# Tuning a minibinder against a putative cysteine synthase

The starting design is a helical minibinder of 116 residues that lies across helices and loops of a putative cysteine synthase from Sinorhizobium fredii. Every structure and binding effect described here is computed, not measured.

Target sequence: MLHTTVTQLIGQTPVMSIDVPGRNATLVLKIEKNNPGGSMKDRMARSMVIAALQDGRLPPGGTIVESSSGNTGTGLALAALEFGLRFIAVVDHHAAPDKIRMMRALGAEIRYVEGDFREDEVAVVERQRLAAQLGAQLPGALFMNQSDNPANPEGYTGLVDELVAQLPDGIDAFVGCVGTGGSMTGISQRLKRNNPAVRTIAVEPAGSIVFGKPGHPYYQSGTGTPAGDEVGKVLDYGCIDEGVQVTDTQAFETARYIARRKGLLVGGSTGGAIYKALEFIGAGKLTGTVVTTVADGGEKYLGTIFDEEWMAKRRLLDPAIAAQLDGWLFGKARAA

Starting binder: SPEELFRQAWKYLLMGRFEEALKRLEEVVKENPDHPRALYNIALVHFWQGNTEKSIETFERAIEVDPSNVLYWAWLAFLLYRTGRPEEARKVLEEGLQRFPESERLKELLERLKKE

This is the structural model for those sequences.
């Protein structure tokens, strides 16, 4: 297909399988890092912008505002450029410089919140307040508000339609990360509409509050809800069969493992989802076709997850994780 | 039915599956050539696919069918301006503001044209 715009390149991403024959399972990775903005957030960014333009909340040539220095910000910058909009990204001083440079390269305006915030919910709350304020005060502006925007989860229905076509023998489980809840909700609702028996497992960082556990700091970016922030209103708990936590060590060592064993550079949240998917497969809790997403690429984490000194300084290295993963991938299912 | 076709088109629009949305919207217009919502969405899809002249023509038709929707006027003026036709954009905005004198959307677009 010959496309004429970059937003037309969003979606139609490939799948890759990892067979686990000793466990009667296949882990299928939906390669969302192949989207033009580098993540699955391109889908929801396009969906939110299209909805706002179509229903008149956002005028032609208007301004979109969002609190994000990560994948959502990149997706919105791309969408804004393509649809002739201005984009203001509200960030704090903990934002990675390369992520800021990427948004600027796509024409985003950067607005910093005041203060020296930790990577916890305090900075997120102040960013969201400023984004809402700008959306309300600037003429022709709209705060996208991904955490409470129904076009967020709706942006992922196409991902499920692609999966169903790519996996005609069916999908037995989905293991997905939960941040705002947009992708987890959108994917899980659509999968269950197609097959009510599908298992849906939401993965959050240890220290995230999505499933009611005590909050504490964590290094996984683009996923979870930190202490002091609110769980995204778009999250539908009713479509999630189980919520589980994954540590930074488990997530990051798994990302490093997949890079070394499969040549696929995945982000930290993907490492977490793969770890939990393989743990459930290894325990015999999941069989058949188990899907997870490669939400973004490891290329964004070369200075962190894939930097030995960065990992060691934070006590995140654990060589036992690779042995665990080998046991789940290559071991036999336990006899009854 | 035309309402079921429009609902299908809406779902495709949110997914960015514009060819599939157009097919359903064109079926609606085939049955009712003056369906203003279908014309509006066809015009938007043409713009989003880079078919700007078709988009302009379709917004002109949407205004002809339903001149009471300020969004059609705002979109037409924006597209005319974006394609290097600022005098036509200004005329559309001036006519639109006679009809919608309190429209902040139209006022903002007119101010941008004056500052170019």
């Amino acid at each position: 297909m010959l496309h004429t715009t970059v937003t037309q390149l969003i979606g139609q991403t490939p799948v890759m399988s990892i067979d686990v024959p000793g466990r009667n399972a296949t882990l299928v990775l939906k390669i969302e890092k192949n989207n033009p903005g580098g993540s699955m957030k391109d889908r929801m960014a396009r969906s939110m912008v299209i909805a706002a333009l179509q229903d008149g909340r956002l005028p032609p040539g208007g301004t979109i505002v969002e609190s994000s220095s990560g994948n959502t910000g990149t997706g919105l910058a791309l969408a804004a450029l393509e649809f002739g909009l201005r984009f203001i990204a509200v960030v704090d001083h903990h934002a990675a410089p390369d992520k800021i440079r990427m948004m600027r390269a796509l024409g985003a305006e950067i607005r910093y919140v005041e203060g020296d915030f930790r990577e916890d919910e305090v900075a997120v709350v102040e960013r969201q307040r400023l984004a809402a304020q700008l959306g309300a005060q600037l003429p022709g502006a709209l705060f996208m508000n991904q955490s409470d925007n129904p076009a967020n989860p709706e942006g992922y229905t196409g991902l499920v339609d692609e999966l169903v076509a790519q996996l005609p023998d069916g999908i037995d489980a989905f293991v997905g990360c939960v941040g705002t809840g947009g992708s987890m909700t959108g994917i899980s609702q659509r999968l269950k509409r197609n097959n009510p028996a599908v298992r849906t497992i939401a993965v959050e960082p240890a220290g995230s509050i999505v499933f009611g556990k005590p909050g504490h700091p964590y290094y996984q970016s683009g996923t979870g809800t930190p202490a002091g922030d609110e769980v995204g209103k778009v999250l539908d708990y009713g479509c999630i069969d189980e919520g589980v936590q994954v540590t930074d060590t488990q997530a990051f060592e798994t990302a490093r493992y997949i890079a070394r064993r499969k040549g696929l550079l995945v982000g930290g949240s993907t490492g977490g989802a793969i770890y939990k998917a393989l743990e459930f497969i290894g325990a015999g809790k999941l069989t058949g076709t188990v899907v997870t997403t490669v939400a973004d690429g490891g290329e964004k984490y070369l200075g962190t997850i894939f930097d030995e000194e960065w990992m060691a300084k934070r006590r995140l290295l654990d060589p036992a994780i690779a042995a665990q993963l080998d046991g789940w991938l290559f071991g036999k299912a336990r006899a009854a | 039915s035309p309402e079921e076709l429009f609902r299908q088109a809406w779902k495709y629009l949110l997914m960015g599956r514009f060819e599939e949305a157009l097919k359903r919207l064109e079926e609606v217009v085939k049955e009712n050539p003056d369906h203003p919502r279908a014309l509006y969405n066809i015009a938007l899809v043409h713009f989003w696919q880079g078919n700007t002249e078709k988009s302009i023509e379709t917004f002109e038709r949407a205004i002809e069918v339903d001149p009471s929707n300020v969004l059609y006027w705002a979109w037409l003026a924006f597209l005319l301006y974006r394609t290097g036709r600022p005098e036509e954009a200004r005329k559309v905005l001036e006519e639109g503001l006679q009809r919608f004198p309190e429209s902040e959307r139209l006022k903002e677009l007119l101010e941008r044209l004056k500052k170019e």

The binder's first helix sets Trp10 against target Gln54, and Leu14 against target Ala51 and Glu154. Next to it, binder Arg17 forms a salt bridge with target Asp161. On the third helix, Trp48 covers a hydrophobic target patch of Ile50, Leu53 and Phe83, while the fifth and seventh helices meet the target loop around Pro60.

## Trial 1: Glu19Ile/Arg82Tyr

Is binding to the target worse or better with Glu19Ile/Arg82Tyr?

Prediction: Worse. Ile19 settles against target Met1, which Glu19 only grazes, but Tyr82 gives up the arginine's light contact with target Glu82. Binder Arg17 also loses its salt bridge. Poorer charge pairing may outweigh the added packing, and the starting design stays.

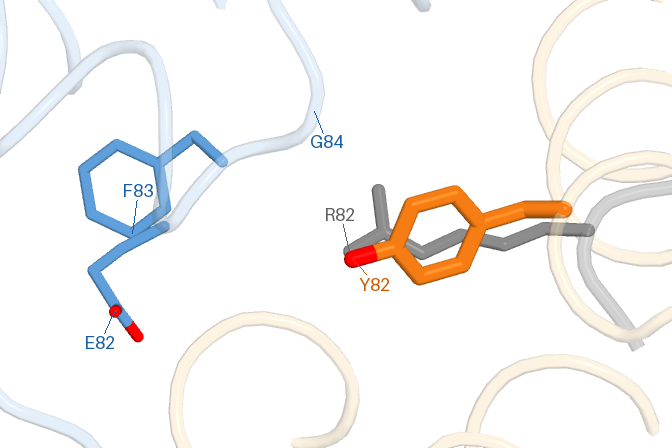
Arg82Tyr, with the old side chain in gray, the new one in orange, and target Glu82, Phe83 and Gly84 in blue. These views use one predicted model apiece and draw its polar contacts as dashes; the discussion ignores those that don't recur across predictions.

## Trial 2: Trp10Tyr/Leu71Val

Could Trp10Tyr/Leu71Val cost the binder some of its grip?

Prediction: No, the grip tightens. Tyr10 rests on target Gln54 as tryptophan does, while the shorter Val71 no longer reaches target Gly56. Binder Leu14 and Asn41 gain packing on target Ser47 and Gln54, respectively. The smaller side chains may let their neighbours settle closer, though neither mutation can be credited alone. Both carry forward.

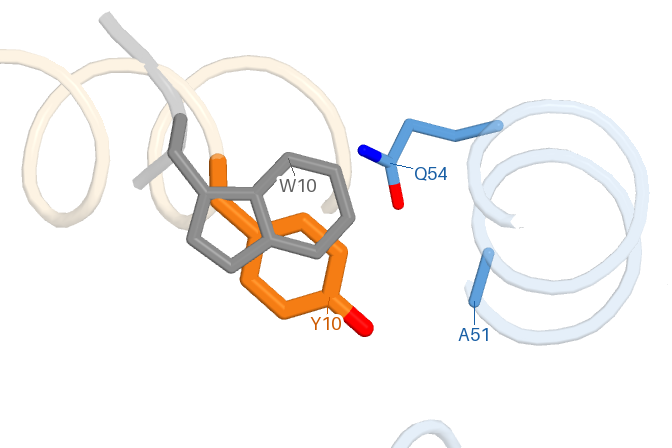
Trp10Tyr beside target Ala51 and Gln54.

## Trial 3: Val71Leu/Arg112Leu

Does Val71Leu/Arg112Leu give better affinity than the best design so far has?

Prediction: Yes, better affinity. The restored Leu71 brushes target Gly56, Leu112 drops the arginine's faint contact with target Gly61, and binder Phe78 gains target Gly84. These small shifts do not clearly explain the improvement. Both mutations are kept.

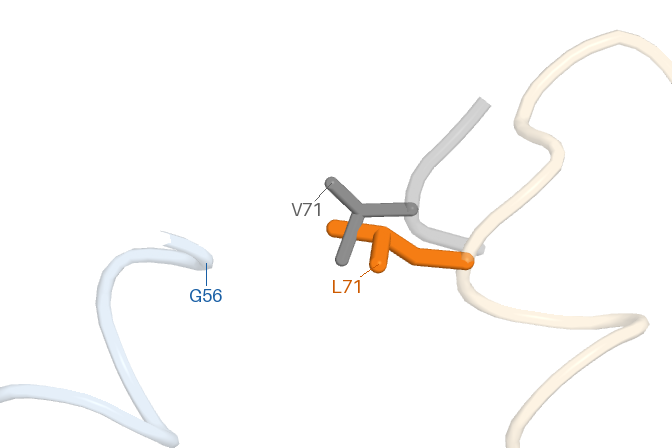
Val71Leu near target Gly56.

## Trial 4: Leu112Tyr

Does Leu112Tyr help or hurt?

Prediction: Neither. Tyrosine, like leucine, finds no lasting contact with the target here. Binder Arg105 loses its packing on target Pro59 and its hydrogen bond to the Pro60 backbone, at no apparent cost. Leu112 stays.

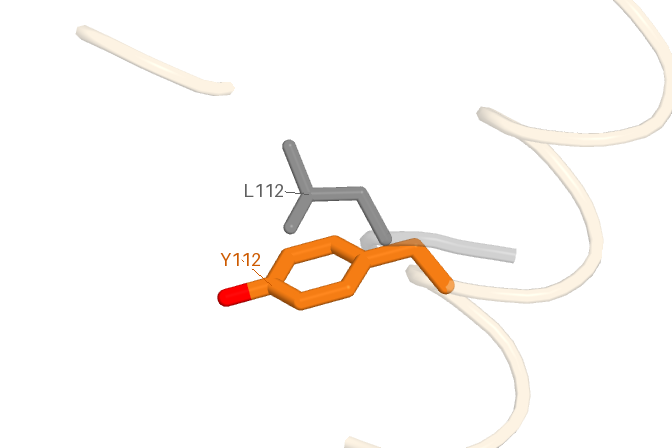
Leu112Tyr, with no target residue near enough to be drawn.

## Trial 5: Arg61Glu/Arg90Glu/Leu112Arg

So if I introduce Arg61Glu/Arg90Glu/Leu112Arg, does binding go down?

Prediction: No, it holds steady. Binder positions 61 and 90 do not engage the target with either charge. Unlike leucine, Arg112 hydrogen-bonds to the backbone of target Pro60 and Gly61, but binder Arg105 lets go of Pro59 and Pro60. One arginine may simply be standing in for the other on this target loop. The mutations are set aside.

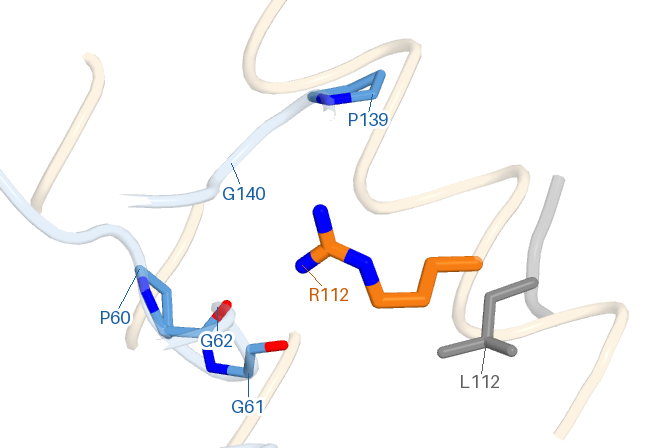
Leu112Arg near target Pro60, Gly61 and Pro139, with the old binder laid onto the new pose.

## Trial 6: Phe78Tyr/Leu112Arg

Could Phe78Tyr/Leu112Arg boost binding?

Prediction: No, binding likely stays level. Phe78 lies on target Pro60, Gly61 and Gly84, whereas the more polar Tyr78 keeps only Pro60. Arg112 gains a hydrogen bond to the target's Gly61 backbone, perhaps offset by losses that include binder Phe47's contact with target Phe83 and binder Gln49's with target Thr4. Neither mutation is kept.

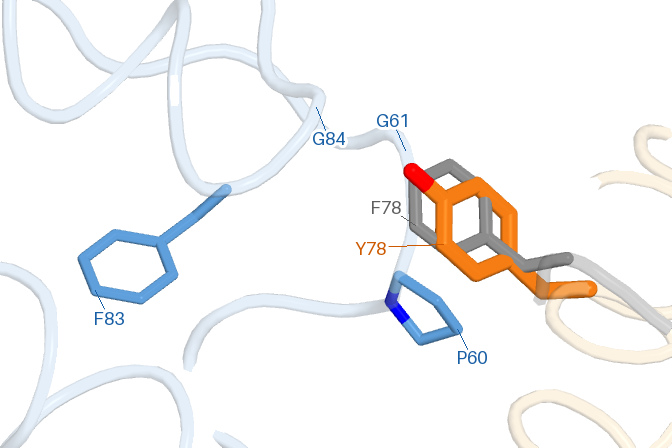
Phe78Tyr among target Pro60, Gly61, Phe83 and Gly84.

## Trial 7: Met15Leu/Arg105Ile

Is binding worse or better with Met15Leu/Arg105Ile?

Prediction: Neither; it is about unchanged. Leu15 preserves methionine's backbone hydrogen bond to target Arg46 and its packing on Gly158, and adds Gly155. Ile105 still touches target Pro59 but lacks the arginine's hold on Pro60 and Gly61. Binder Phe47, Gln49 and Phe78 also shed contacts, so the contacts alone do not explain the even result. The best design so far stands.

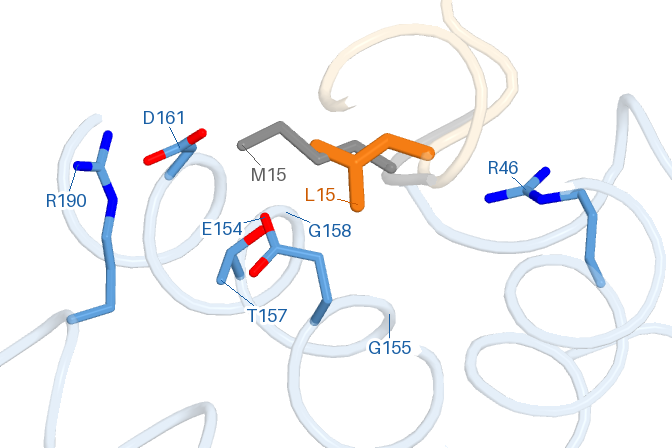
Met15Leu near target Arg46, Gly155 and Gly158.

## Trial 8: Leu14Met/Leu112Arg

Could Leu14Met/Leu112Arg loosen the binder's grip?

Prediction: No, the grip tightens. Met14 keeps leucine's contacts with target Ser47, Ala51 and Glu154 and also reaches Ile50. Binder Tyr10 leaves target Gln54 to hydrogen-bond with Glu154, and Arg112 bonds to the target's Gly61 backbone. Since Leu112Arg brings no net gain in trials 5 and 6, the flexible, unbranched methionine is the likelier cause, though it is not tested alone. Both carry forward.

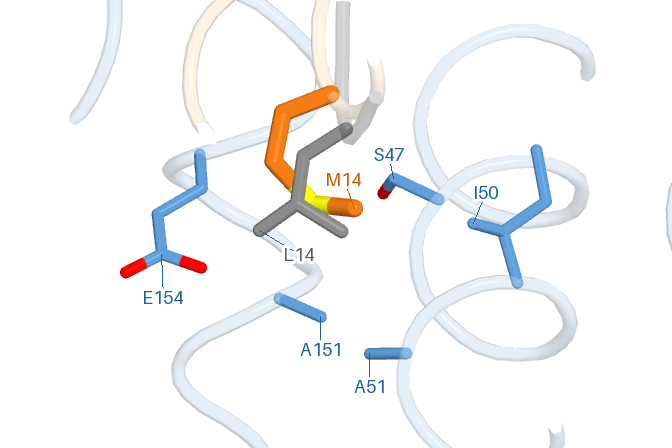
Leu14Met among target Ser47, Ile50, Ala51 and Glu154.

## Trial 9: Met14Leu/Arg112Gln

Does Met14Leu/Arg112Gln improve on the affinity of the best design so far?

Prediction: No, probably poorer affinity. Leu14 touches the same target residues as methionine, but binder Tyr10 swings from target Glu154 back to Gln54. The shorter Gln112 loses the bond to target Gly61, and binder Lys11 comes near the likewise positive target Arg190. Any of these could contribute, and Met14 and Arg112 stay.

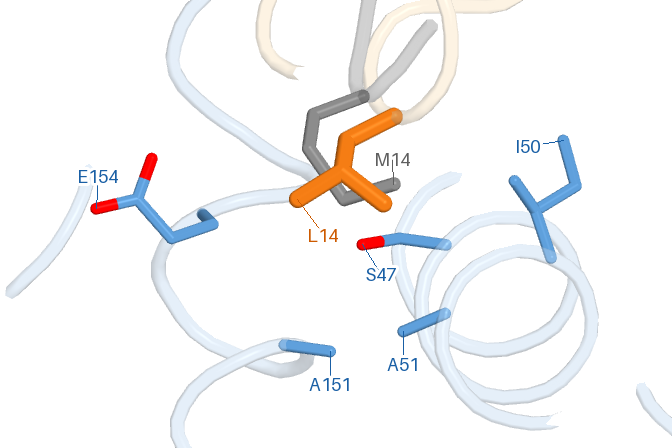
Met14Leu beside target Ser47, Ile50, Ala51 and Glu154.

## Trial 10: Trp48Phe

Does Trp48Phe help or hurt?

Prediction: It helps. Phe48 covers target Ile50, Leu53 and Phe83 just as tryptophan does, so no new partner accounts for the gain. A smaller ring with no polar NH may fit this hydrophobic patch more comfortably. The mutation is kept.

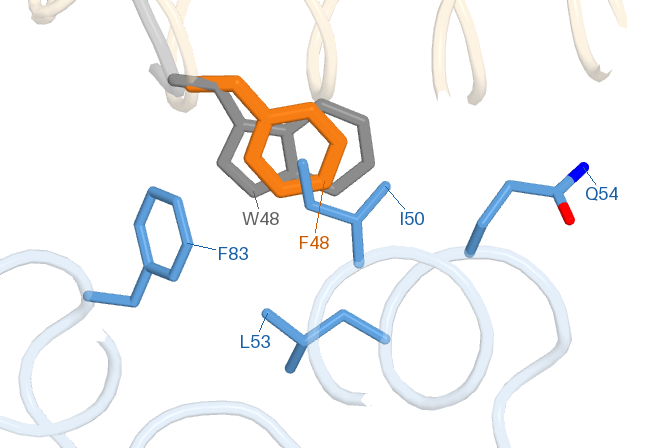
Trp48Phe against target Ile50, Leu53, Gln54 and Phe83.

## Trial 11: Phe78Trp

If I introduce Phe78Trp, does binding go down?

Prediction: No, it holds steady. The larger ring lies on the same target residues, Pro60, Gly61 and Gly84, while binder Gln49 loses its backbone bond to target Thr4. Phenylalanine seems large enough for this surface, and it stays.

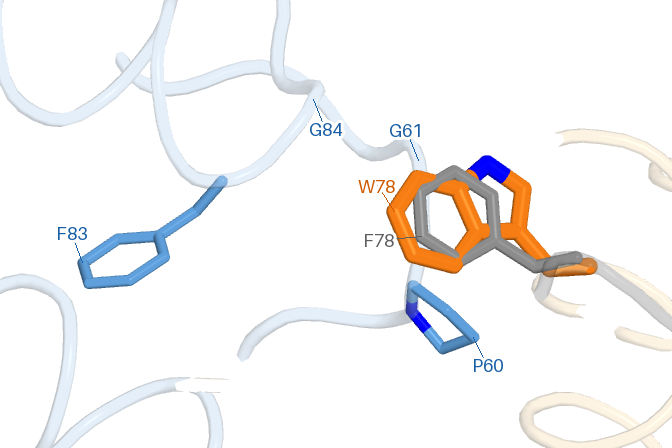
Phe78Trp beside target Pro60, Gly61, Phe83 and Gly84.

## Trial 12: Gln49Glu

Could Gln49Glu strengthen binding?

Prediction: No, binding likely stays level. Glu49 trades the backbone hydrogen bond to target Thr4 for glancing contacts with Thr4, Thr5 and Gln8, which suggests that the bond is dispensable. Gln49 remains.

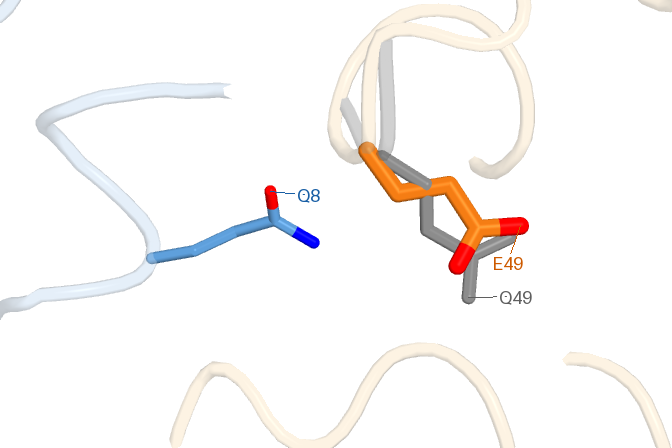
Gln49Glu near target Gln8.

## Trial 13: Met14Leu/Tyr40Trp/Phe48Trp

Is binding worse or better with Met14Leu/Tyr40Trp/Phe48Trp?

Prediction: Worse. Tyr40 hydrogen-bonds to the target backbone at Leu53, whereas Trp40 bonds to and rests on Gln54, which binder Leu44 no longer touches. Positions 14 and 48 keep their partners, but binder Tyr10 loses its bond to target Glu154. Undoing earlier mutations may be enough to explain the decline, so Trp40's own effect is unclear. None is kept.

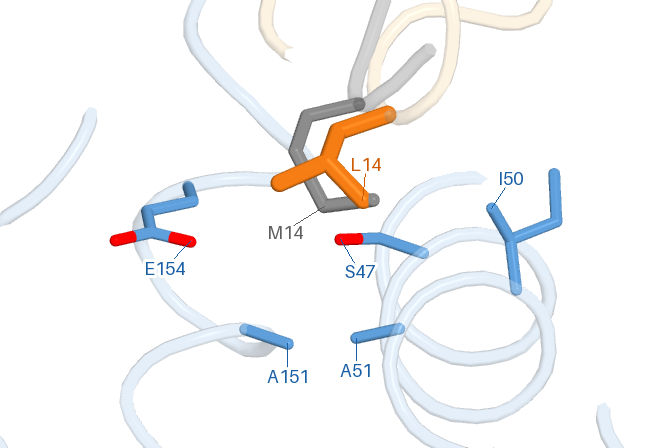
Met14Leu near target Ser47, Ile50, Ala51 and Glu154.

## Trial 14: Met14Leu/Phe48Trp/Arg82Tyr

Could Met14Leu/Phe48Trp/Arg82Tyr cost the binder some grip?

Prediction: Yes, the grip loosens greatly. Leu14 loses target Ser47 and Ile50, while Trp48 keeps its partners. Tyr82 gives up the arginine's hydrogen bond to the backbone of target Glu82 and only skims Gly84. Binder Tyr10 and Leu44 lose the same contacts as in trial 13. The steeper fall hints that Tyr82 adds a penalty, and all three mutations are dropped.

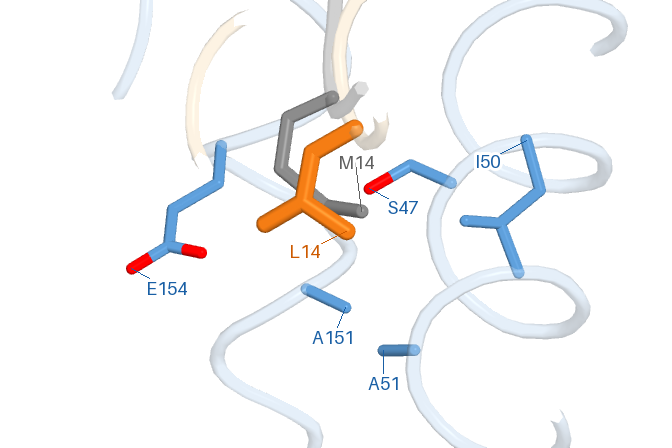
Met14Leu with target Ser47, Ile50, Ala51 and Glu154 around it.

## The final design

The best design overall comes from trial 10 and is predicted to bind far better than the start. With positions 71 and 112 back at their original residues, its net change is Trp10Tyr/Leu14Met/Trp48Phe.

Final binder: SPEELFRQAYKYLMMGRFEEALKRLEEVVKENPDHPRALYNIALVHFFQGNTEKSIETFERAIEVDPSNVLYWAWLAFLLYRTGRPEEARKVLEEGLQRFPESERLKELLERLKKE

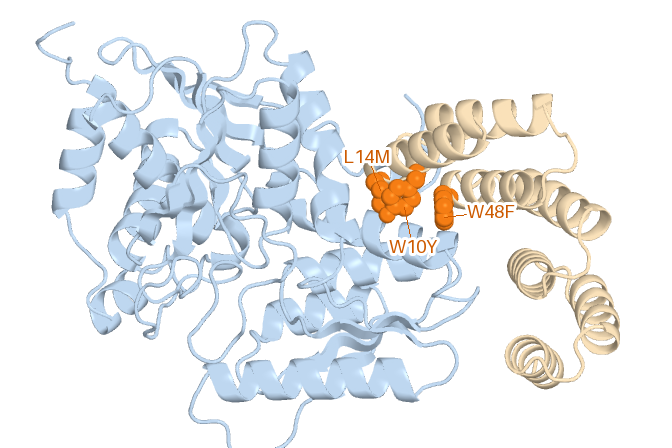
The whole final complex, with the target in pale blue, the binder in pale orange and the Trp10Tyr/Leu14Met/Trp48Phe side chains as orange spheres.

## What does this target want from a binder?

The predictions favor a hydrophobic centre with moderately sized side chains. The clearest preference is for phenylalanine over tryptophan at binder position 48, facing target Ile50, Leu53 and Phe83. They also favor methionine at 14 together with tyrosine at 10, whose hydrogen bond to target Glu154 disappears whenever Leu14 returns.

Around this centre, binder Trp75 and Phe78 lay aromatic rings on target Pro60, and Tyr40 and Asn41 hydrogen-bond to target Leu53 and Gln54. Binder Arg17 pairs with target Asp161, and Arg82 bonds to the target backbone. Positions 15, 49, 78, 105 and 112 appear more tolerant, with no gain from a larger ring at 78.

The changes to avoid are tryptophan at 48 and, less certainly because they appear only in combinations, leucine at 14 and tyrosine at 82.